# Designing a minibinder against a bacterial AtuA-related protein

Target, a bacterial AtuA-related protein: MPKVMLKDVCHARSGDKGDTVNLGLLCYDPADYDWVKQHVTAEAVLKHFAPLAKGPARRFELPNLSAFNFLIEHALDGGVTKALMIDGHGKGYSACLLEMMIDCDVAPKGLASRGHPGQPTGEAA

Starting binder: QKLEIKAEDEDEPSTLEEILWILNNFLEFDDYFKNNGGGEDDEPVFSDDEVEELREYAEEVKKKL

Predicted structure:
Amino acid sequence: MPKVMLKDVCHARSGDKGDTVNLGLLCYDPADYDWVKQHVTAEAVLKHFAPLAKGPARRFELPNLSAFNFLIEHALDGGVTKALMIDGHGKGYSACLLEMMIDCDVAPKGLASRGHPGQPTGEAA
Amino acid sequence: QKLEIKAEDEDEPSTLEEILWILNNFLEFDDYFKNNGGGEDDEPVFSDDEVEELREYAEEVKKKL
Repeated sequence: MPKVMLKDVCHARSGDKGDTVNLGLLCYDPADYDWVKQHVTAEAVLKHFAPLAKGPARRFELPNLSAFNFLIEHALDGGVTKALMIDGHGKGYSACLLEMMIDCDVAPKGLASRGHPGQPTGEAA
Repeated sequence: QKLEIKAEDEDEPSTLEEILWILNNFLEFDDYFKNNGGGEDDEPVFSDDEVEELREYAEEVKKKL
């Protein structure tokens, strides 16, 4: 069963406003949009950030950009306490998201075919 | 149809402020990677047409606020 790190499939960027975190997730390869849609649900993302983020988390789909956005409420645990470990500069949450490991039956098409531009790890590397 | 943002769960409606924040976050994606690419083989994350669609949508949302 393949295990895929999200950073090999997507770019991500985060921002925050109050206690809510905004995570944008953009597929390197549009062909992987449906794979990401299947695996990177709002529930999966919230679980990945538990117990730091209490939620709820909402996912927004931007199919024309092969992208998703997540708004996660109560993501800073009443401030910057443990969130500072991944946080403070607007990039911590996205870096953490990209470390998500996904167990899947079928690898994303862009990763599986190799030679995908912007794909930093290769199983061949 | 142009660029669209679809909430996964229709029972949790988005506000115009949230939509604008999402759009601005993606515009900042493009600026961030152009300015802070981290490496020489970073490519623009969006085409010129995609950036224009993001800007137009963001302006439409701003007018409704």

All structures and binding effects here are computed, not measured, and may be mistaken.

1. Changing the binder's Asn25→Phe and Phe33→Tyr is predicted to be harmless, with no clear gain. At position 25 in the first helix, a hydrogen bond to the target's Asn22 is traded for broader packing against Arg13, Ser14, Asn22 and Gly24. Tyr33 hydrogen-bonds to the target's His11, which the phenylalanine only grazed. These contacts bring no net advantage, and the starting design remains the incumbent.

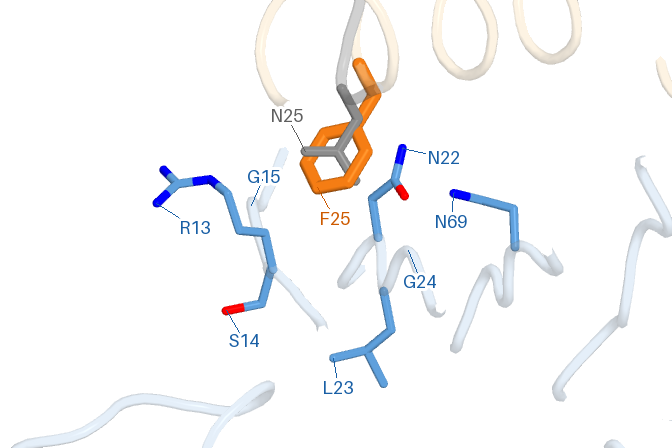
Asn25→Phe near the target's Arg13, Ser14, Asn22 and Gly24, with the old side chain gray, the new one orange and target residues blue. Dashes in these pictures mark polar contacts in a single prediction; a bond that most other predictions lack is treated as absent in the text.

2. Glu4→Lys makes little difference in the prediction. Either side chain on this N-terminal loop only brushes target residues Glu61 to Asn64, which probably explains the tolerance for a reversed charge. The incumbent stays.

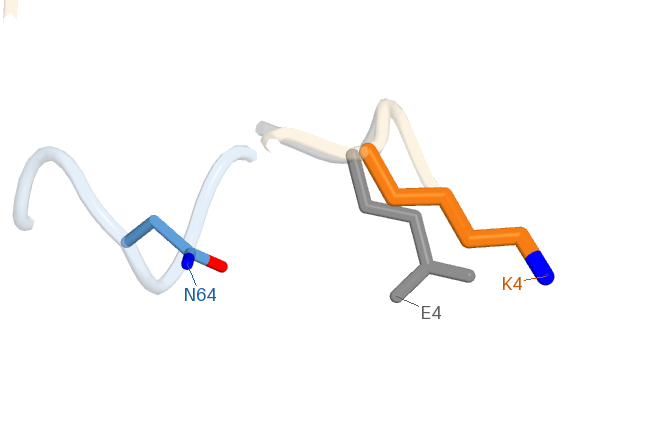
Glu4→Lys beside the target's Asn64.

3. The mutant with Glu12→Arg and Asn25→Met comes out ahead in the prediction, and both changes are carried forward. Met25 gives up the hydrogen bond to the target's Asn22 but packs against Arg13 and Ser14 as well as Asn22, as a long, flexible side chain can. Arg12, in the loop, still lies against the target's Arg58, now with two positive charges close together. The methionine is the easier gain to rationalize, but neither change is tested alone.

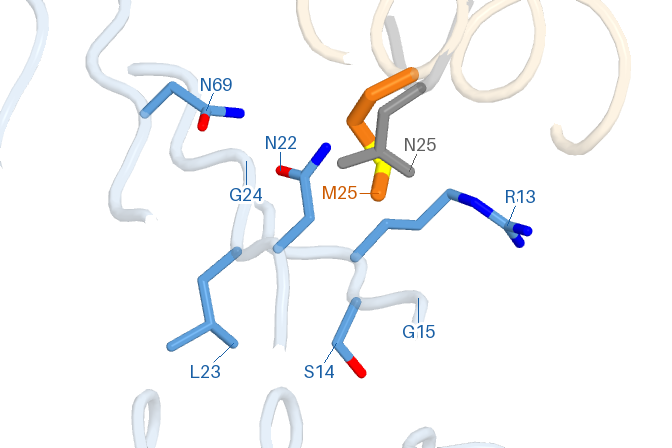
Asn25→Met among the target's Arg13, Ser14 and Asn22.

4. Lys6→His with Gly39→Gln is expected neither to help nor to hurt, and is not kept. Position 6 hydrogen-bonds to the target's Glu61 backbone to backbone, which histidine does just as lysine did. Loop position 39 has no lasting contact with the target in either form.

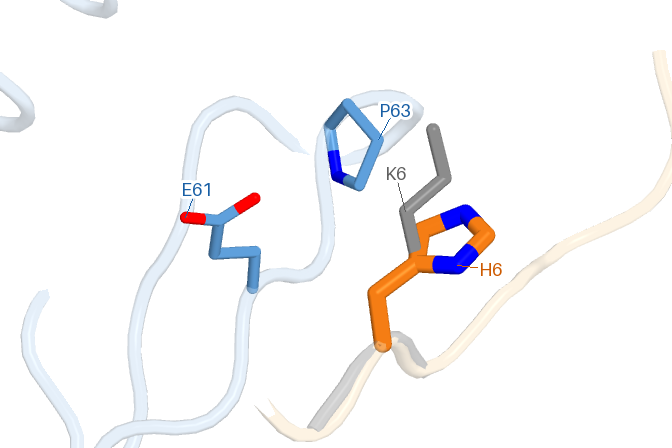
Lys6→His near the target's Glu61 and Pro63.

5. Lys6→Arg and Arg12→Gln together come out level with the incumbent in the prediction, so it stands. Arg6 keeps the backbone bond to the target's Glu61 and adds packing on Pro63. Gln12 still rests against the target's Arg58, without the like charge. The lack of a gain suggests that this repulsion costs little.

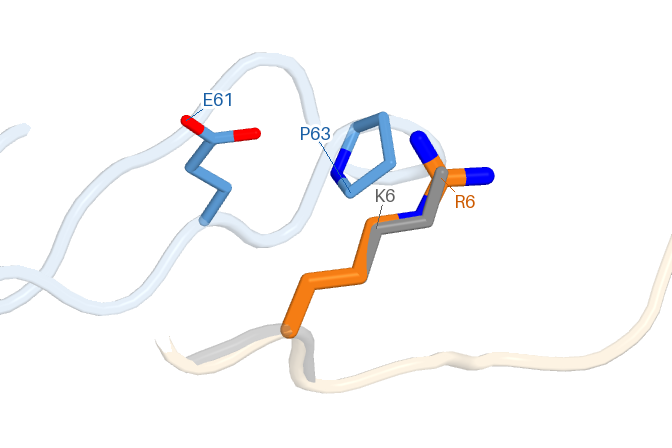
Lys6→Arg near the target's Glu61 and Pro63.

6. The pair Lys2→Arg and Phe46→Lys is expected to hurt and is dropped. Position 2 loses only a faint contact with the target's Asn64. Phe46, in the loop between the helices, lies against the target's Leu26 and Leu65; lysine still reaches both and hydrogen-bonds to the Leu65 backbone, but brings a charge to a greasy patch. The binder's Val45 also loses its contact with Leu26, and Glu4 its backbone bond to Asn64. Position 46 is the likelier cause, though it is not isolated.

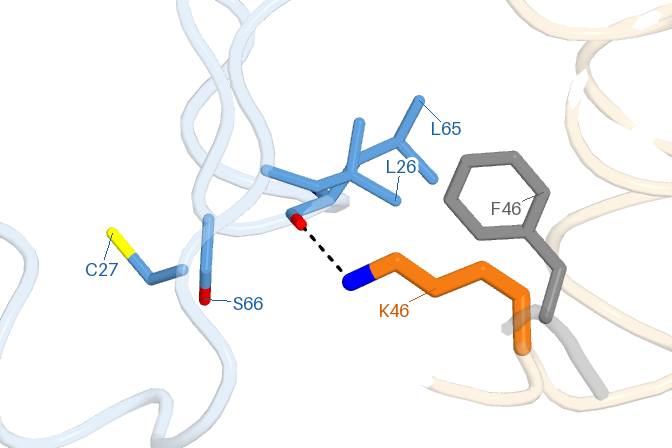
Phe46→Lys beside the target's Leu26 and Leu65.

7. Arg12→Ile with Val45→Ile is predicted to be harmless but no improvement, and the incumbent holds. Ile12 packs on the target's Arg58 and Ile45 on Leu26, as their predecessors did. Position 12 seems able to lean on that arginine with quite different side chains.

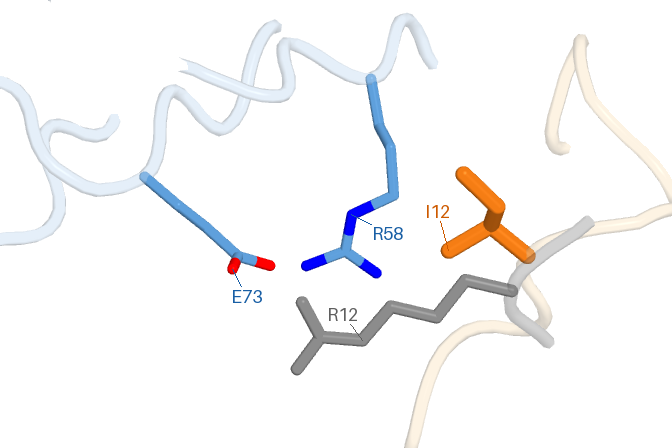
Arg12→Ile near the target's Arg58 and Glu73.

8. On its own, Trp21→Glu is predicted to be harmful. The tryptophan extends from the first helix across the target's Asp16, Lys17, Thr20, Asn22 and Leu71. Glutamate replaces all of that with a salt bridge to Lys17. An exposed ion pair apparently cannot repay the surface that the large ring covered, so Trp21 stays.

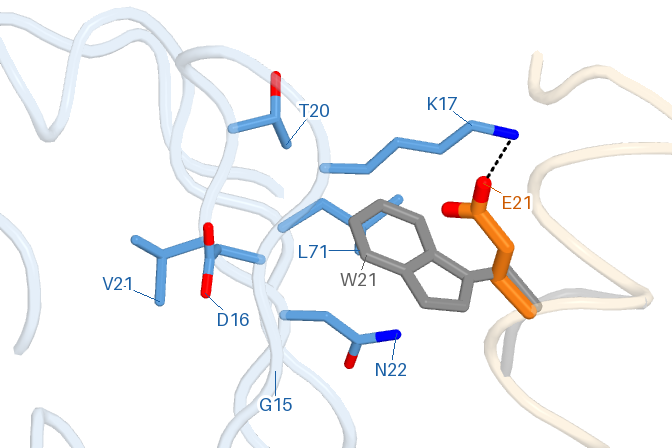
Trp21→Glu among the target's Asp16, Lys17, Thr20, Asn22 and Leu71.

9. The single change Phe29→Met is expected to help a great deal and joins the incumbent. Met29, in the first helix, keeps the packing on the target's Ala12, Arg13, Gly24 and Leu26 and lets go of His11. Next door, the binder's Glu28 now packs against Arg13. The contacts hardly account for so large a gain, but a flexible side chain may settle onto these strands more easily than a rigid ring.

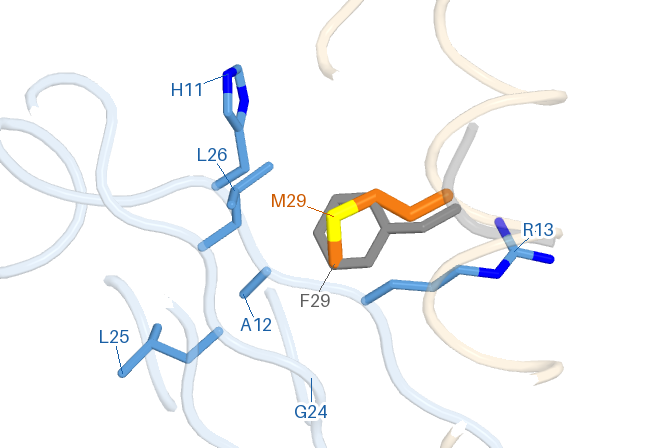
Phe29→Met against the target's His11, Ala12, Arg13, Gly24 and Leu26.

10. With Glu28→Ile, the mutant falls behind in the prediction and is set aside. Isoleucine still packs against the target's Arg13 but cannot make the glutamate's salt bridge, and the binder's Val45 loses touch with His11. This suggests that the charge at position 28 matters beyond the packing.

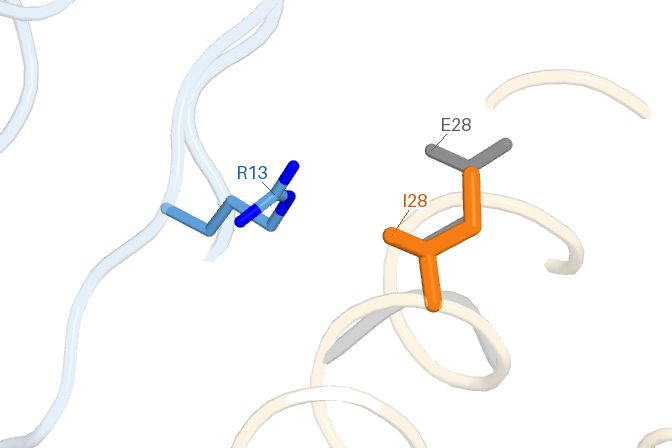
Glu28→Ile beside the target's Arg13.

11. Glu28→Gln combined with Phe46→Tyr is predicted to be very harmful, and neither is kept. Glutamine has nearly the shape of glutamate and packs on the target's Arg13, but again the salt bridge goes, as does the contact between the binder's Val45 and the target's His11. Tyr46 stays on the target's Leu26 and Leu65, bringing a hydroxyl to that nonpolar patch. The lost charge fits the previous result, though the tyrosine may share the blame.

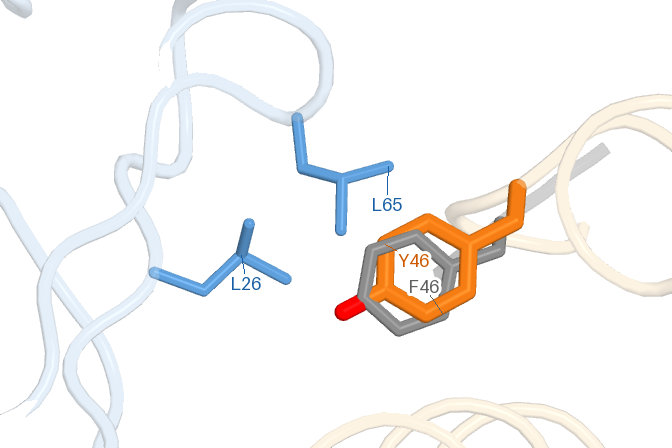
Phe46→Tyr against the target's Leu26 and Leu65.

12. Lys6→His with Glu8→Gly comes out far behind in the prediction, leaving the incumbent in place. His6 keeps its backbone bond to the target's Glu61 and touches Pro63. Gly8 keeps the backbone bond to the target's Arg59 but loses the packing and salt bridge with it, and probably loosens the loop. Since His6 was tolerated in mutant 4, suspicion falls mainly on the glycine.

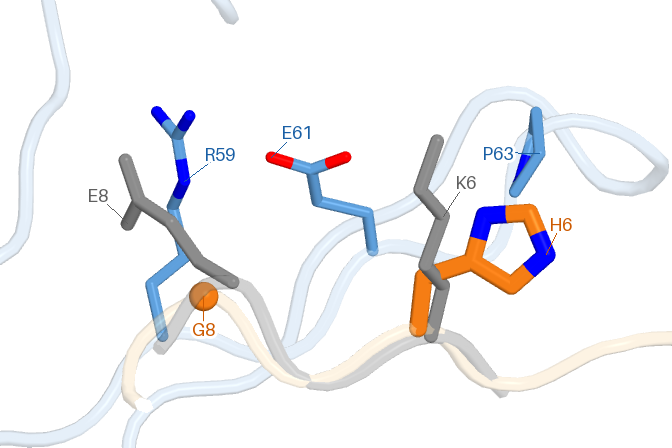
Lys6→His and Glu8→Gly along the target's Arg59, Glu61 and Pro63.

13. Ile22→Val and Asp41→Asn together are predicted to be helpful, and this mutant becomes the incumbent. The smaller Val22 keeps the first helix against the target's Phe60, Leu62 and Asn69, while the binder's Ile19 gains packing on Phe60 and Met25 on Gly24, perhaps because the helix sits closer. Asp41 had no stable contact, whereas Asn41 makes a backbone hydrogen bond with Gly118 in the target's C-terminal tail. The binder's Gly38 makes another with Thr121. Either change, or both, could be responsible.

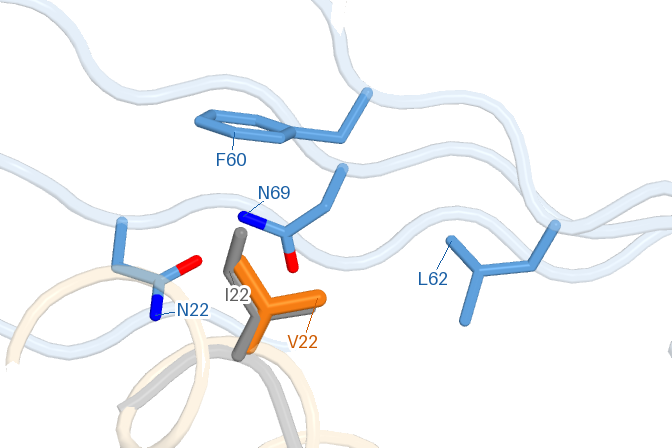
Ile22→Val near the target's Phe60, Leu62 and Asn69.

14. Glu28→Lys is expected to hurt badly and is discarded. The salt bridge and packing with the target's Arg13 give way to a glancing contact, as one would expect between two positive side chains. The binder also loses contacts from Met25 to the target's Gly24, Phe33 to Ala124 and Gly38 to Thr121, so the disturbance appears to spread.

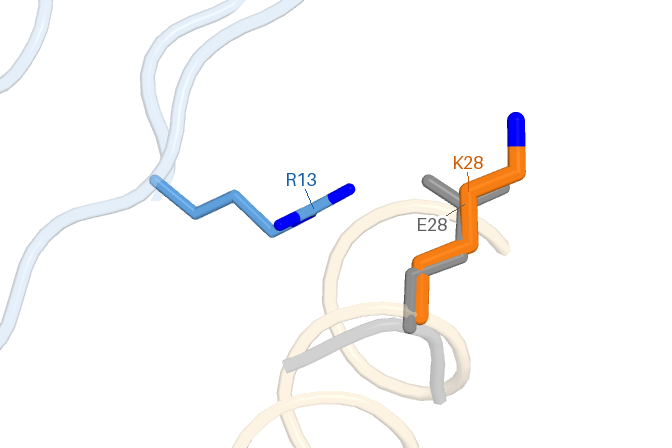
Glu28→Lys beside the target's Arg13.

15. The prediction puts the mutant with Ala7→Leu and Phe26→Leu far behind the incumbent. Leu7 packs on the target's Phe60 as alanine did. In the first helix, Phe26 spanned the target's Gly24, Leu62, Ala67 and Asn69, but leucine reaches only Leu62. The binder's Ile19, Val22 and Met25 lose packing too. An underfilled site at position 26 is a plausible cause, although crowding by Leu7 cannot be excluded.

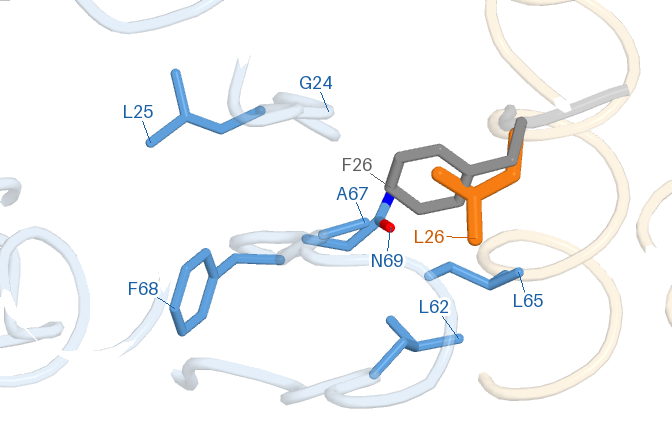
Phe26→Leu among the target's Gly24, Leu62, Ala67 and Asn69.

16. Glu8→Pro with Met25→Leu is predicted to be strongly harmful, and the incumbent stays. Proline packs along target residues Arg58 to Phe60, but lacks both an amide hydrogen and a charge, and the backbone bond and salt bridge to Arg59 disappear. Leu25 keeps most of the methionine's contacts, exchanging the target's Gly24 for Leu23. Some hydrogen bonds form elsewhere, while the binder's Tyr32, Phe33 and Gly38 lose contacts with the target's tail. The damage at position 8 echoes mutant 12, but the two changes are not separated.

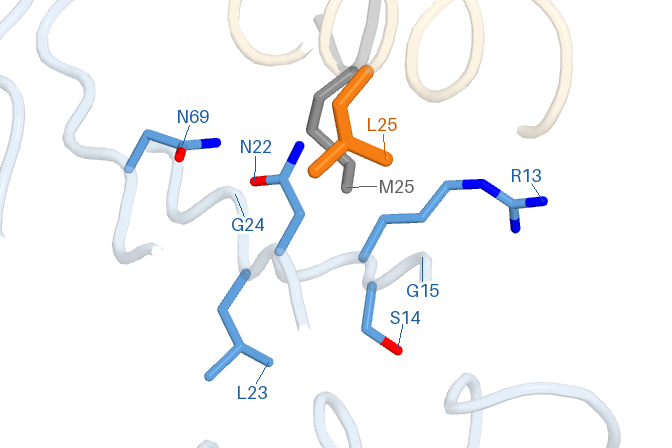
Met25→Leu near the target's Arg13, Ser14, Asn22, Leu23 and Gly24.

17. Met25→His and Gly39→Leu are together expected to hurt severely, and are not adopted. His25 hydrogen-bonds to the backbone of the target's Arg13 but no longer packs on that residue or Gly24. Leu39 adds packing on the target's His11 and Tyr28, where glycine scarcely made contact. Meanwhile the binder's Glu28 loses its salt bridge and packing with Arg13, which may be the real cost, whichever change provokes it.

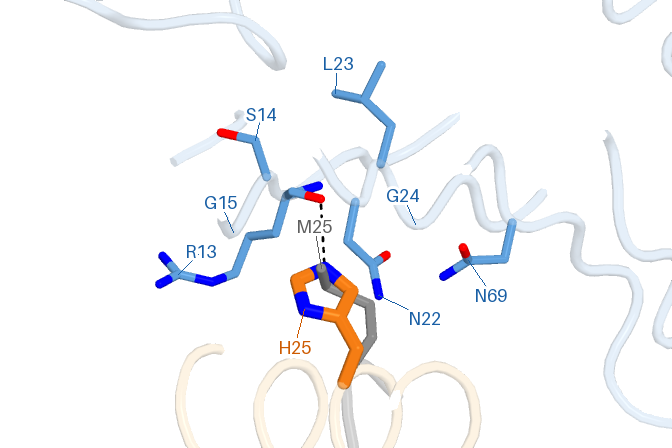
Met25→His near the target's Arg13, Ser14, Asn22 and Gly24.

18. Lys6→Ile alone comes out far behind in the prediction and is not kept. The local contacts do not explain this: the backbone bond to the target's Glu61 survives, and the added packing on Pro63 was tolerated with arginine. Farther away, the binder's Met25 loses the target's Gly24, and Tyr32 and Phe33 lose Ala124. Possibly a branched, nonpolar residue here shifts how the whole binder sits.

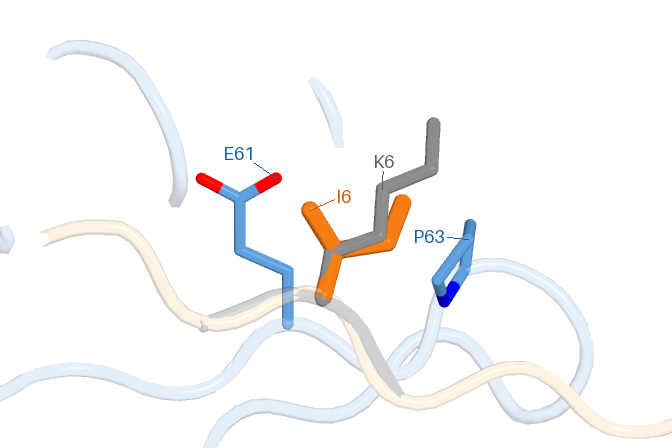
Lys6→Ile near the target's Glu61 and Pro63.

The best design overall is mutant 13, which carries Glu12→Arg, Ile22→Val, Asn25→Met, Phe29→Met and Asp41→Asn. It comes out far ahead of the starting design in the prediction, with a confidently modelled interface.

Final binder: QKLEIKAEDEDRPSTLEEILWVLNMFLEMDDYFKNNGGGENDEPVFSDDEVEELREYAEEVKKKL

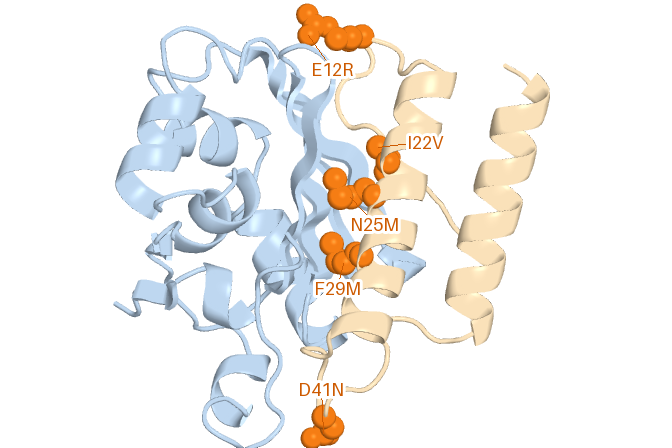
The final complex, with the target pale blue, the binder pale orange and the side chains that differ from the start shown as orange spheres.

Against this target, the predictions favor a helix laid across the strands with closely fitted nonpolar side chains. On the binder, that means a broad ring at 21 over the target's Lys17, Asn22 and Leu71, and methionine in preference to phenylalanine at 29. The best design also has valine at 22, methionine at 25 and phenylalanine at 26, though these were only varied alongside other changes. The clearest charge preference is for glutamate at 28, paired with the target's Arg13.

Beside the helix, the predictions favor an N-terminal segment that pairs its backbone with the target's Arg59 and Glu61, with the binder's Glu8 adding a salt bridge to Arg59. The binder's Phe46 covers the target's Leu26 and Leu65, and the loop around positions 38 to 41 meets the target's tail. Binder positions 4 and 12 appear permissive. The changes to avoid are loss or reversal of the charge at 28, glutamate at 21 and isoleucine at 6. On the weaker evidence of paired changes, the predictions also disfavor glycine or proline at 8, leucine at 26, leucine or histidine at 25, and lysine or tyrosine at 46.